# A nanobody against a MerR-type domain from Sphaerisporangium

A phenylalanine at the end of a helix is the landmark of this site, an aromatic ring on a surface otherwise rich in small side chains. The target is an HTH merR-type domain-containing protein from Sphaerisporangium, possibly just one domain of it, and the binder is a nanobody (VHH). The structures and binding effects described here are computed predictions, and none has been measured.

Target sequence: MTRGAKAVVEATGVPRTTLMRWVEEGLLQPRPRGRGTPQEWPAAEVAIAVLLARLVAAGMHTAPAAAVARTVVAFGLDEVELGQGLTLKIAPPPI

Starting nanobody: QVQLQESGGGVVGPGGSLRLACAFSGRISPILIRAWFRQTPGEERDFVAAIDWFTGWTSYGDFVEGRFTITRDNAKNTVNLQMNFLKPEDTADYYCAAYVEDDDGDTSTYWGQGTQVTVSS

Backbone model:
Amino acid sequence: MTRGAKAVVEATGVPRTTLMRWVEEGLLQPRPRGRGTPQEWPAAEVAIAVLLARLVAAGMHTAPAAAVARTVVAFGLDEVELGQGLTLKIAPPPI
Amino acid sequence: QVQLQESGGGVVGPGGSLRLACAFSGRISPILIRAWFRQTPGEERDFVAAIDWFTGWTSYGDFVEGRFTITRDNAKNTVNLQMNFLKPEDTADYYCAAYVEDDDGDTSTYWGQGTQVTVSS
Repeated sequence: MTRGAKAVVEATGVPRTTLMRWVEEGLLQPRPRGRGTPQEWPAAEVAIAVLLARLVAAGMHTAPAAAVARTVVAFGLDEVELGQGLTLKIAPPPI
Repeated sequence: QVQLQESGGGVVGPGGSLRLACAFSGRISPILIRAWFRQTPGEERDFVAAIDWFTGWTSYGDFVEGRFTITRDNAKNTVNLQMNFLKPEDTADYYCAAYVEDDDGDTSTYWGQGTQVTVSS
């Protein structure tokens, strides 16, 4: 199931301009990317966008946050090591 | 389709080092993330390390504790896992993985066949 950009803005809680900047920077990859075509967001990409927004809100820079978000969603992880003896634990979103 | 082939496994003593390599070949689809996992018999695969293709950012499983380093070599189309200060607990089959976007925009994970690492006293 795919969603439009408005639904993703609501799910992430970030301004549409922020979401579109992340897409323009290649951090998020909705489909299709053609000019004049409405964006479609596969469920996995929506989950990545939501986690990216959570990590940025927690103070991570956007590039590392996007990479962590994609890795976590891609492999179904609940934690990753950040280095320096620090581990990030990712709670599932509230039901 | 993406083909993955691991190499570099072997037997070492505790405290030793090994360098694993994973070669990627086949169809040129965007590989979004390249990763290493490991598995012992009867267990699920454990996440070891990943590198995000676009950003170059690396992530590790908590048991790595700074001992392993994932790197990429774009010229050879490989990723490597440098494993230092190996412990008997690191004994496992090590698999590389590719998280790939296909032509339809769906994502899939492809796995190699694995390479055995044995750390024996």

Numbering runs sequentially along each chain and follows no antibody scheme. In the starting model, binder I33, A35 and F37 gather around target F75. CDR2 lies against the same helix near target A63, P64 and A67, framework residues meet the strand carrying target E81, and CDR3 reaches the loop at target R31.

A script chooses the changes, all of them in the binder. Each mutant is built on the parent sequence, meaning the best design so far, and is compared with it.

## CDR1 and CDR2 along the helix

The first mutant has W to Y at position 57 and S to G at position 59. In the parent sequence, W57 rests on target P64 and A67, and S59 on target V80. When introduced into this binder, the pair is predicted to impair binding. No reliable bound structure emerges. A smaller ring and a missing serine side chain may leave less surface against the target, but their effects cannot be separated.

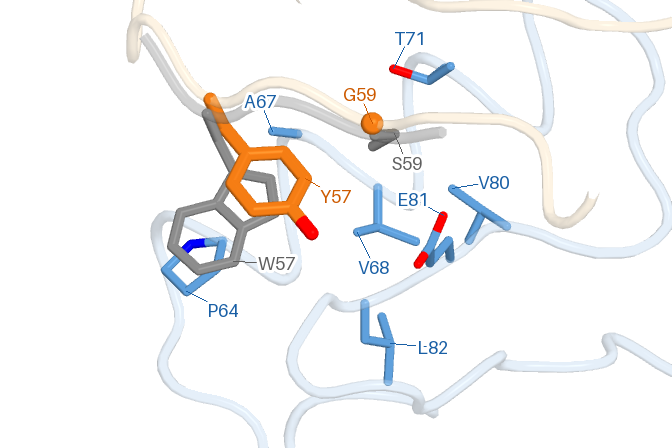
W to Y at position 57 and S to G at position 59 near target P64, A67 and V80, with old side chains gray, new ones orange and target residues blue. These views use one predicted model apiece and draw its polar contacts as dashes; the description keeps to bonds found in a majority of the models.

Next, the binder is altered by I to F at position 33 and A to I at position 50. I33 sits against target R70, T71 and F75, while A50 only grazes target T71. The predicted grip is greatly loosened, and the mutant cannot be placed with confidence. Both replacements add bulk near target T71, so crowding is a plausible cause.

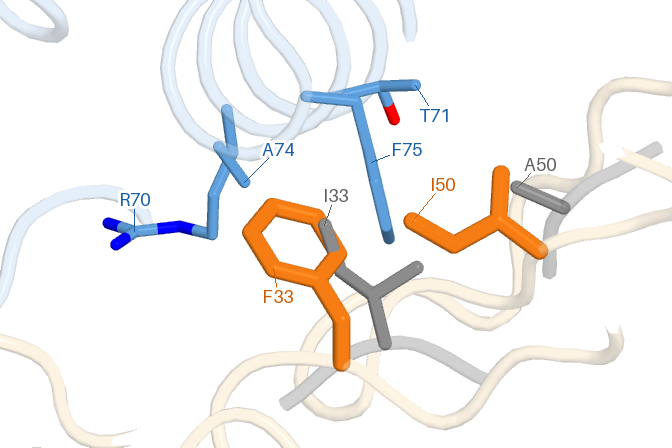
I to F at position 33 and A to I at position 50, with target R70, T71, A74 and F75.

Another mutant combines L to F at position 32 with D to Y at position 52. L32 brushes target Q29 and R70, and D52 lies against target A67. The computed binding call is a loss, with no dependable pose. The space beside A67 may not suit a tyrosine, although the change at 32 could also contribute.

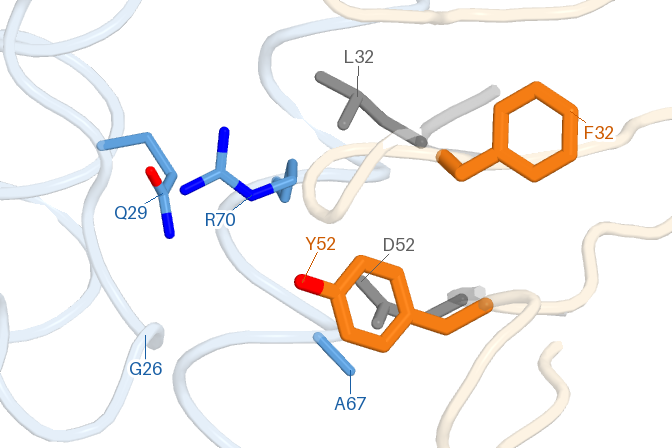
D to Y at position 52 and L to F at position 32, with target G26, Q29, A67 and R70.

D to E at position 52 comes with A to G at position 97, where the alanine just reaches target F75. D52 again starts against target A67. Together the changes weaken predicted binding, and the binder's placement is uncertain. Glutamate keeps the charge but adds length, which may matter here, while glycine could loosen the base of CDR3.

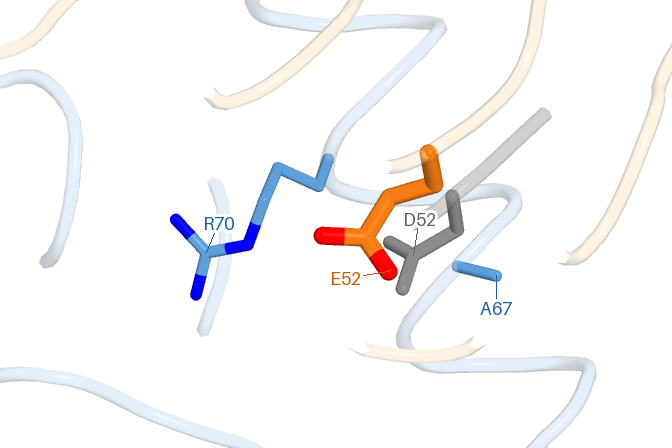
D to E at position 52, with target A67 and R70.

## The edge at target G26 and Q29

L to W at position 32 is paired with T to S at position 109. L32 makes only glancing contact with target Q29 and R70, as T109 does with target F75. This variant's predicted affinity stays about level with the parent sequence, which is retained. W32 now lies against Q29 and R70, and S109 skims target A74 and F75. Elsewhere, binder W57, A97 and Y99 gain contact with target V68, F75 and R70, respectively. Position 32 seems to have room for a large ring, though the added contact brings no clear benefit.

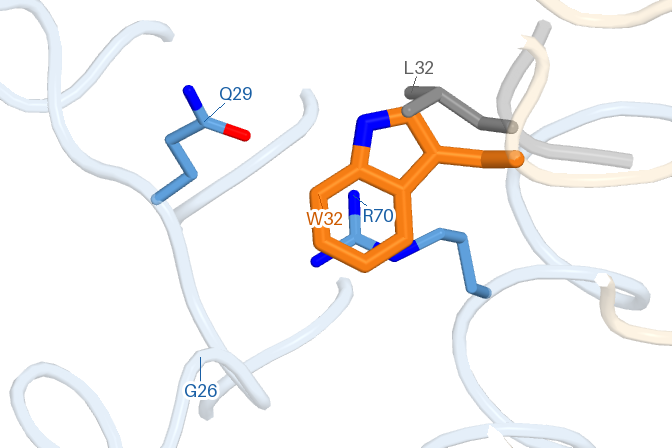
L to W at position 32, with target G26, Q29 and R70.

The next changes are D to M at position 52, beside target A67, and F to Y at position 54, whose ring rests on target G26. In this binder they are expected to impair binding. The model offers no trustworthy complex. Methionine removes a short, charged side chain and tyrosine adds a hydroxyl that needs a partner; either could be the cost.

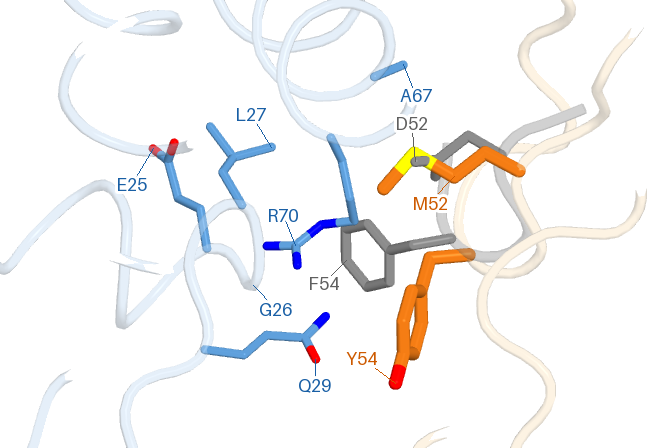
D to M at position 52 and F to Y at position 54, with target G26, L27, A67 and R70.

The binder is then altered by F to L at position 54 and W to F at position 57. F54 touches target G26, and W57 covers target P64 and A67. Its modelled grip is tightened, and this mutant becomes the parent sequence. L54 reaches target L27 as well as G26, while F57 keeps P64 and A67 and adds target V68 and L82. The smaller hydrophobic side chains seem to settle more closely against these nonpolar surfaces, with the credit belonging to the pair.

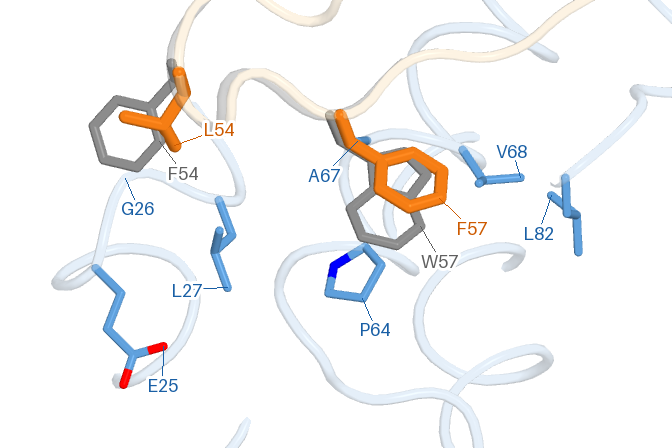
W to F at position 57 and F to L at position 54, with target G26, L27, P64, A67, V68 and L82.

## CDR3 and the loop at target R31

One mutant carries D to K at position 52 and G to F at position 105. D52 contacts target A67, and G105 lightly touches target R31 and P42. The predicted call is a large loss, and no convincing pose is found. Lysine reverses the charge next to a helix bearing target R70, and phenylalanine may restrict a loop that bends at glycine.

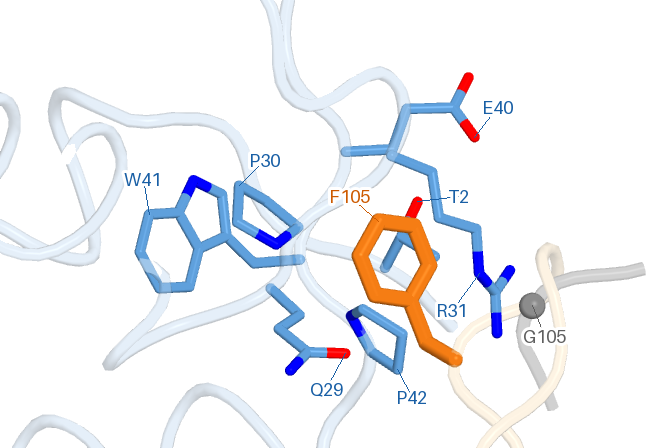
G to F at position 105, with the mutant laid onto the earlier design's pose near target Q29, R31, W41 and P42.

D to G at position 52 removes the side chain facing target A67, and Y to W at position 99 enlarges a ring lying on target R70 and A74. The combination sharply weakens computed binding. With no reliable structure to inspect, a less ordered CDR2 and an oversized ring against the helix both remain possible explanations.

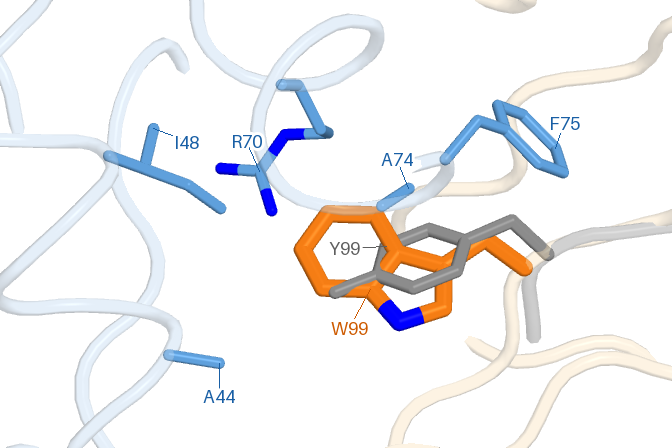
Y to W at position 99, with target R70, A74 and F75.

E to K at position 101 is combined with D to R at position 104. In the current parent sequence, E101 grazes target Q29 and R33, and D104 has a backbone hydrogen bond with target R31. The variant's predicted affinity rises above that of the parent sequence, and both changes are carried forward. K101 forms a hydrogen bond to Q29, while R104 only brushes target R31 and P32. The new bond may help, but the contacts do not fully explain why positive charges are favored so near target arginines.

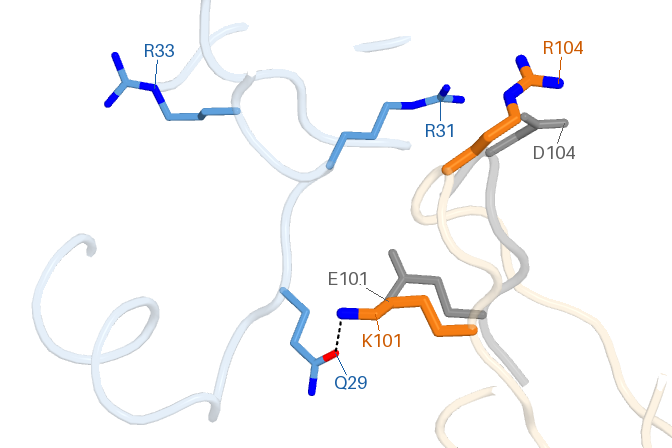
E to K at position 101 and D to R at position 104, with target Q29, R31 and R33.

## The patch at target P64, A67 and V68

The following mutant has F to S at position 57 and T to K at position 109. F57 covers target P64, A67 and V68, while T109 is at the fringe of target F75. Once introduced, these changes are predicted to impair binding severely, and the pose becomes unreliable. Serine probably leaves the nonpolar patch uncovered, and a lysine near F75 may add to the penalty.

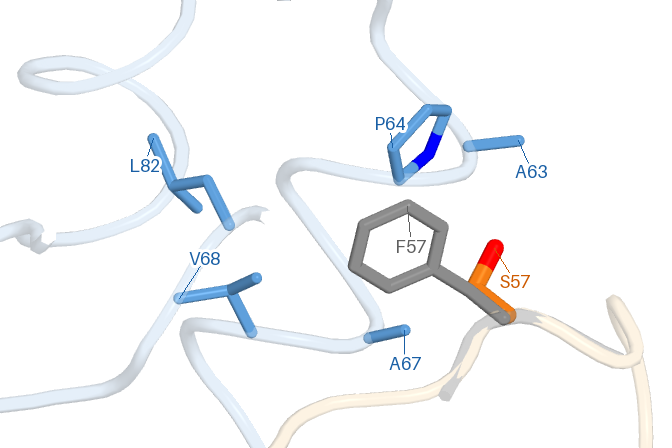
F to S at position 57, with target P64, A67, V68 and L82.

The binder is next altered by F to W at position 57 and G to L at position 105. F57 sits on the same patch, and G105 scarcely meets target P32. The computed grip is loosened. W57 still contacts target P64, A67 and V68, and L105 now leans on target R31, so the contacts do not explain the decline. It is consistent with a preference for phenylalanine at 57, but the loss of glycine could equally account for it.

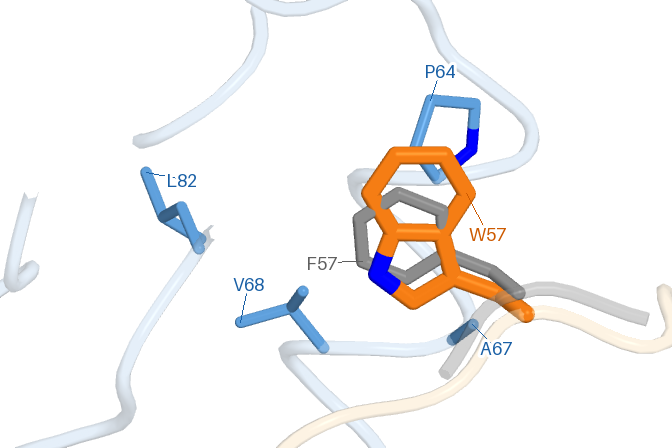
F to W at position 57, with target P64, A67, V68 and L82.

L to P at position 32 accompanies D to E at position 52. L32 now rests on target R70, and D52 on target A67. The modelled binding call is a heavy loss, without a credible bound structure. Proline may distort CDR1, on top of any cost of lengthening the acid at 52.

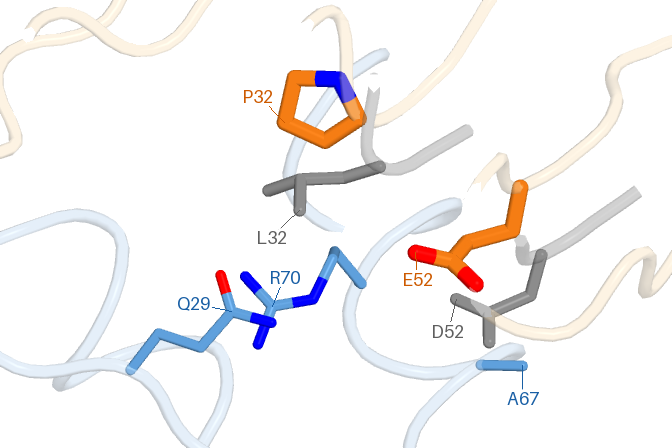
D to E at position 52 and L to P at position 32, with target Q29, A67 and R70.

L to K at position 32 and F to L at position 57 replace the side chains touching target R70 and the P64 patch, respectively. They greatly weaken predicted binding, and the model cannot settle on a pose. Lysine may be repelled by R70, and leucine, though hydrophobic, lacks the flat face of a ring.

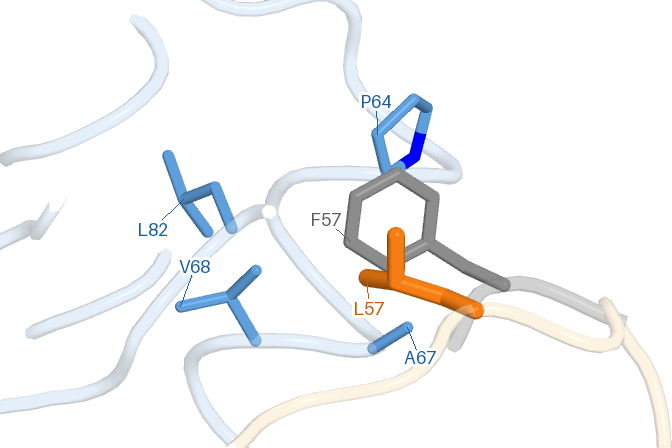
F to L at position 57, with target P64, A67, V68 and L82.

Another mutant pairs L to I at position 54 with F to Y at position 57. L54 contacts target G26 and L27, and F57 target P64, A67 and V68. Its expected affinity stays roughly level, so the parent sequence stands. I54 keeps only G26, and Y57 shifts onto target A63 and P64. Similar side chains appear to be tolerated here, which suggests that tyrosine alone may not explain the first mutant's result.

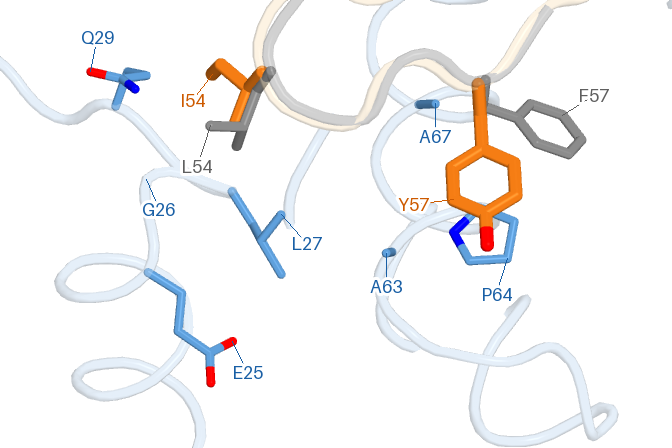
F to Y at position 57 and L to I at position 54, with target G26, L27, A63, P64 and A67.

## CDR1 and the surroundings of target R70

P to G at position 30 comes with W to E at position 53. Neither original residue has a steady contact with the target. When introduced into this binder, the pair is predicted to improve binding, and the mutant becomes the parent sequence. The new residues also stay clear of the target. Elsewhere, binder D62 gains contact with target E79, Y99 with target F75, and R104 forms a backbone hydrogen bond with target R31. The effect is presumably indirect, perhaps through loop shape or the removal of an exposed hydrophobic ring.

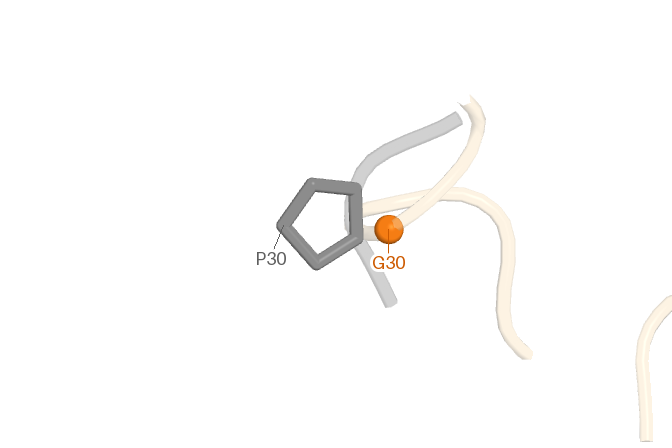
P to G at position 30, with no target residue close enough to be drawn.

The binder is now altered by I to V at position 33 and T to A at position 55. I33 contacts target R70, T71 and F75, and T55 target A63. Its predicted grip is loosened. V33 no longer reaches T71, and A55 has no steady contact. Binder L54 also loses target G26, and binder E65 its backbone hydrogen bond with target E81. Trimming both side chains probably leaves gaps along the helix.

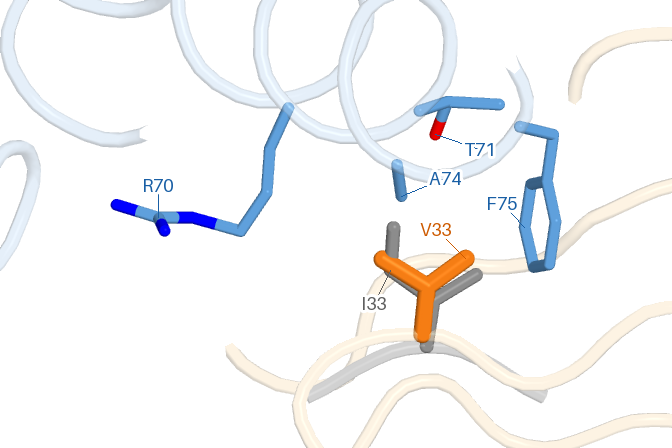
I to V at position 33, with target R70, T71, A74 and F75.

L to Y at position 32, next to target R70, is combined with F to G at position 57, over target P64, A67 and V68. The computed call is a large loss. Y32 lies against target Q29 and R70 and hydrogen bonds to Q29, but G57 merely grazes A67. Binder L54 moves from target G26 and L27 to Q29 and R70, binder K101 loses its bond to Q29, and binder G66 gains a backbone hydrogen bond with target E81. Removing the ring likely lets the interface shift, at a cost the new contacts do not repay.

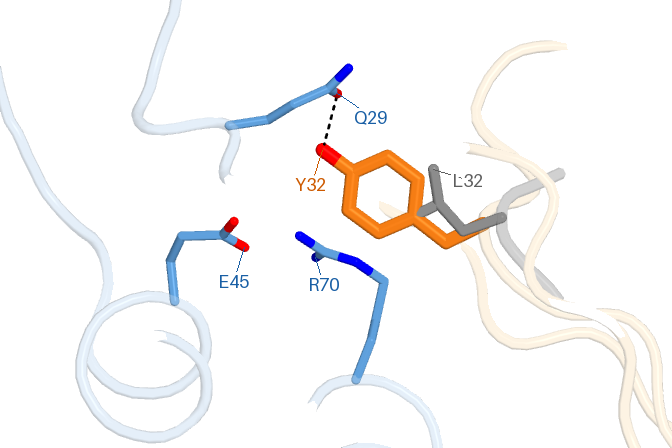
L to Y at position 32, with target Q29, E45 and R70.

L to E at position 32 and T to G at position 109 replace a residue resting on target R70 and one skimming target F75. Together they weaken modelled binding. E32 keeps the contact with R70 and adds a salt bridge to it, while G109 has no steady contact and binder Y99 loses F75. Binder K101 trades its earlier bond with target Q29 for one to that residue's backbone, pairs with target E45, and comes close to the like charge of R70. The salt bridges apparently fail to offset this repulsion and the thinner cover on F75.

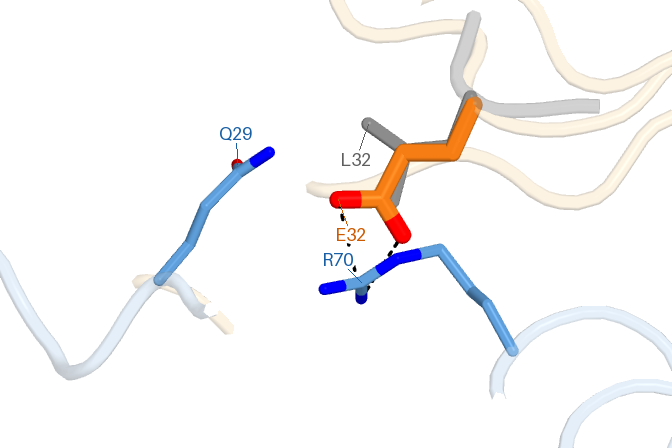
L to E at position 32, with target Q29 and R70.

## What the target wants from a binder

The best design overall is the mutant that introduces G30 and E53, and it also inherits L54, F57, K101 and R104. It is predicted to bind far better than the starting nanobody, with a confidently modelled interface.

Final nanobody: QVQLQESGGGVVGPGGSLRLACAFSGRISGILIRAWFRQTPGEERDFVAAIDELTGFTSYGDFVEGRFTITRDNAKNTVNLQMNFLKPEDTADYYCAAYVKDDRGDTSTYWGQGTQVTVSS

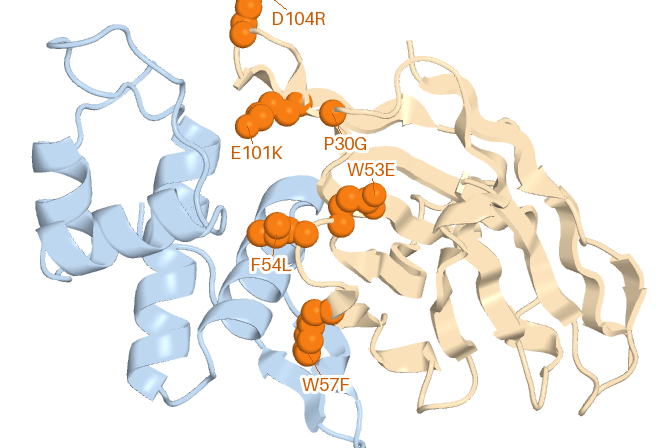
The whole final complex, with the target pale blue, the binder pale orange and side chains that differ from the start as orange spheres.

The predictions favor close nonpolar cover along the target's helix. Binder I33, A35, F37 and Y99 surround target F75, and binder F47 meets target T71 and L77. Over target P64, A67 and V68, position 57 does best with an aromatic ring, phenylalanine in the best design. A medium aliphatic side chain at 54 suits the edge at target G26. Binder L32, T55 and S59 add contact with target R70, A63 and V80, respectively.

Polar contacts line the rim. Binder Y60 and E65 make backbone hydrogen bonds with target E81, binder K101 bonds to target Q29, and binder R104 and D106 hold target R31 through a backbone hydrogen bond and a salt bridge.

Because every mutant carries paired changes, advice on single positions is an inference. The predictions favor keeping aspartate at 52, since every mutant replacing it fares worse. They argue against removing the ring at 57, enlarging or shortening I33, and placing bulky residues at 105. Extra contact or a salt bridge at 32 brings no predicted gain in these combinations, whereas loop positions that do not touch the target, such as 30 and 53, can be worth varying.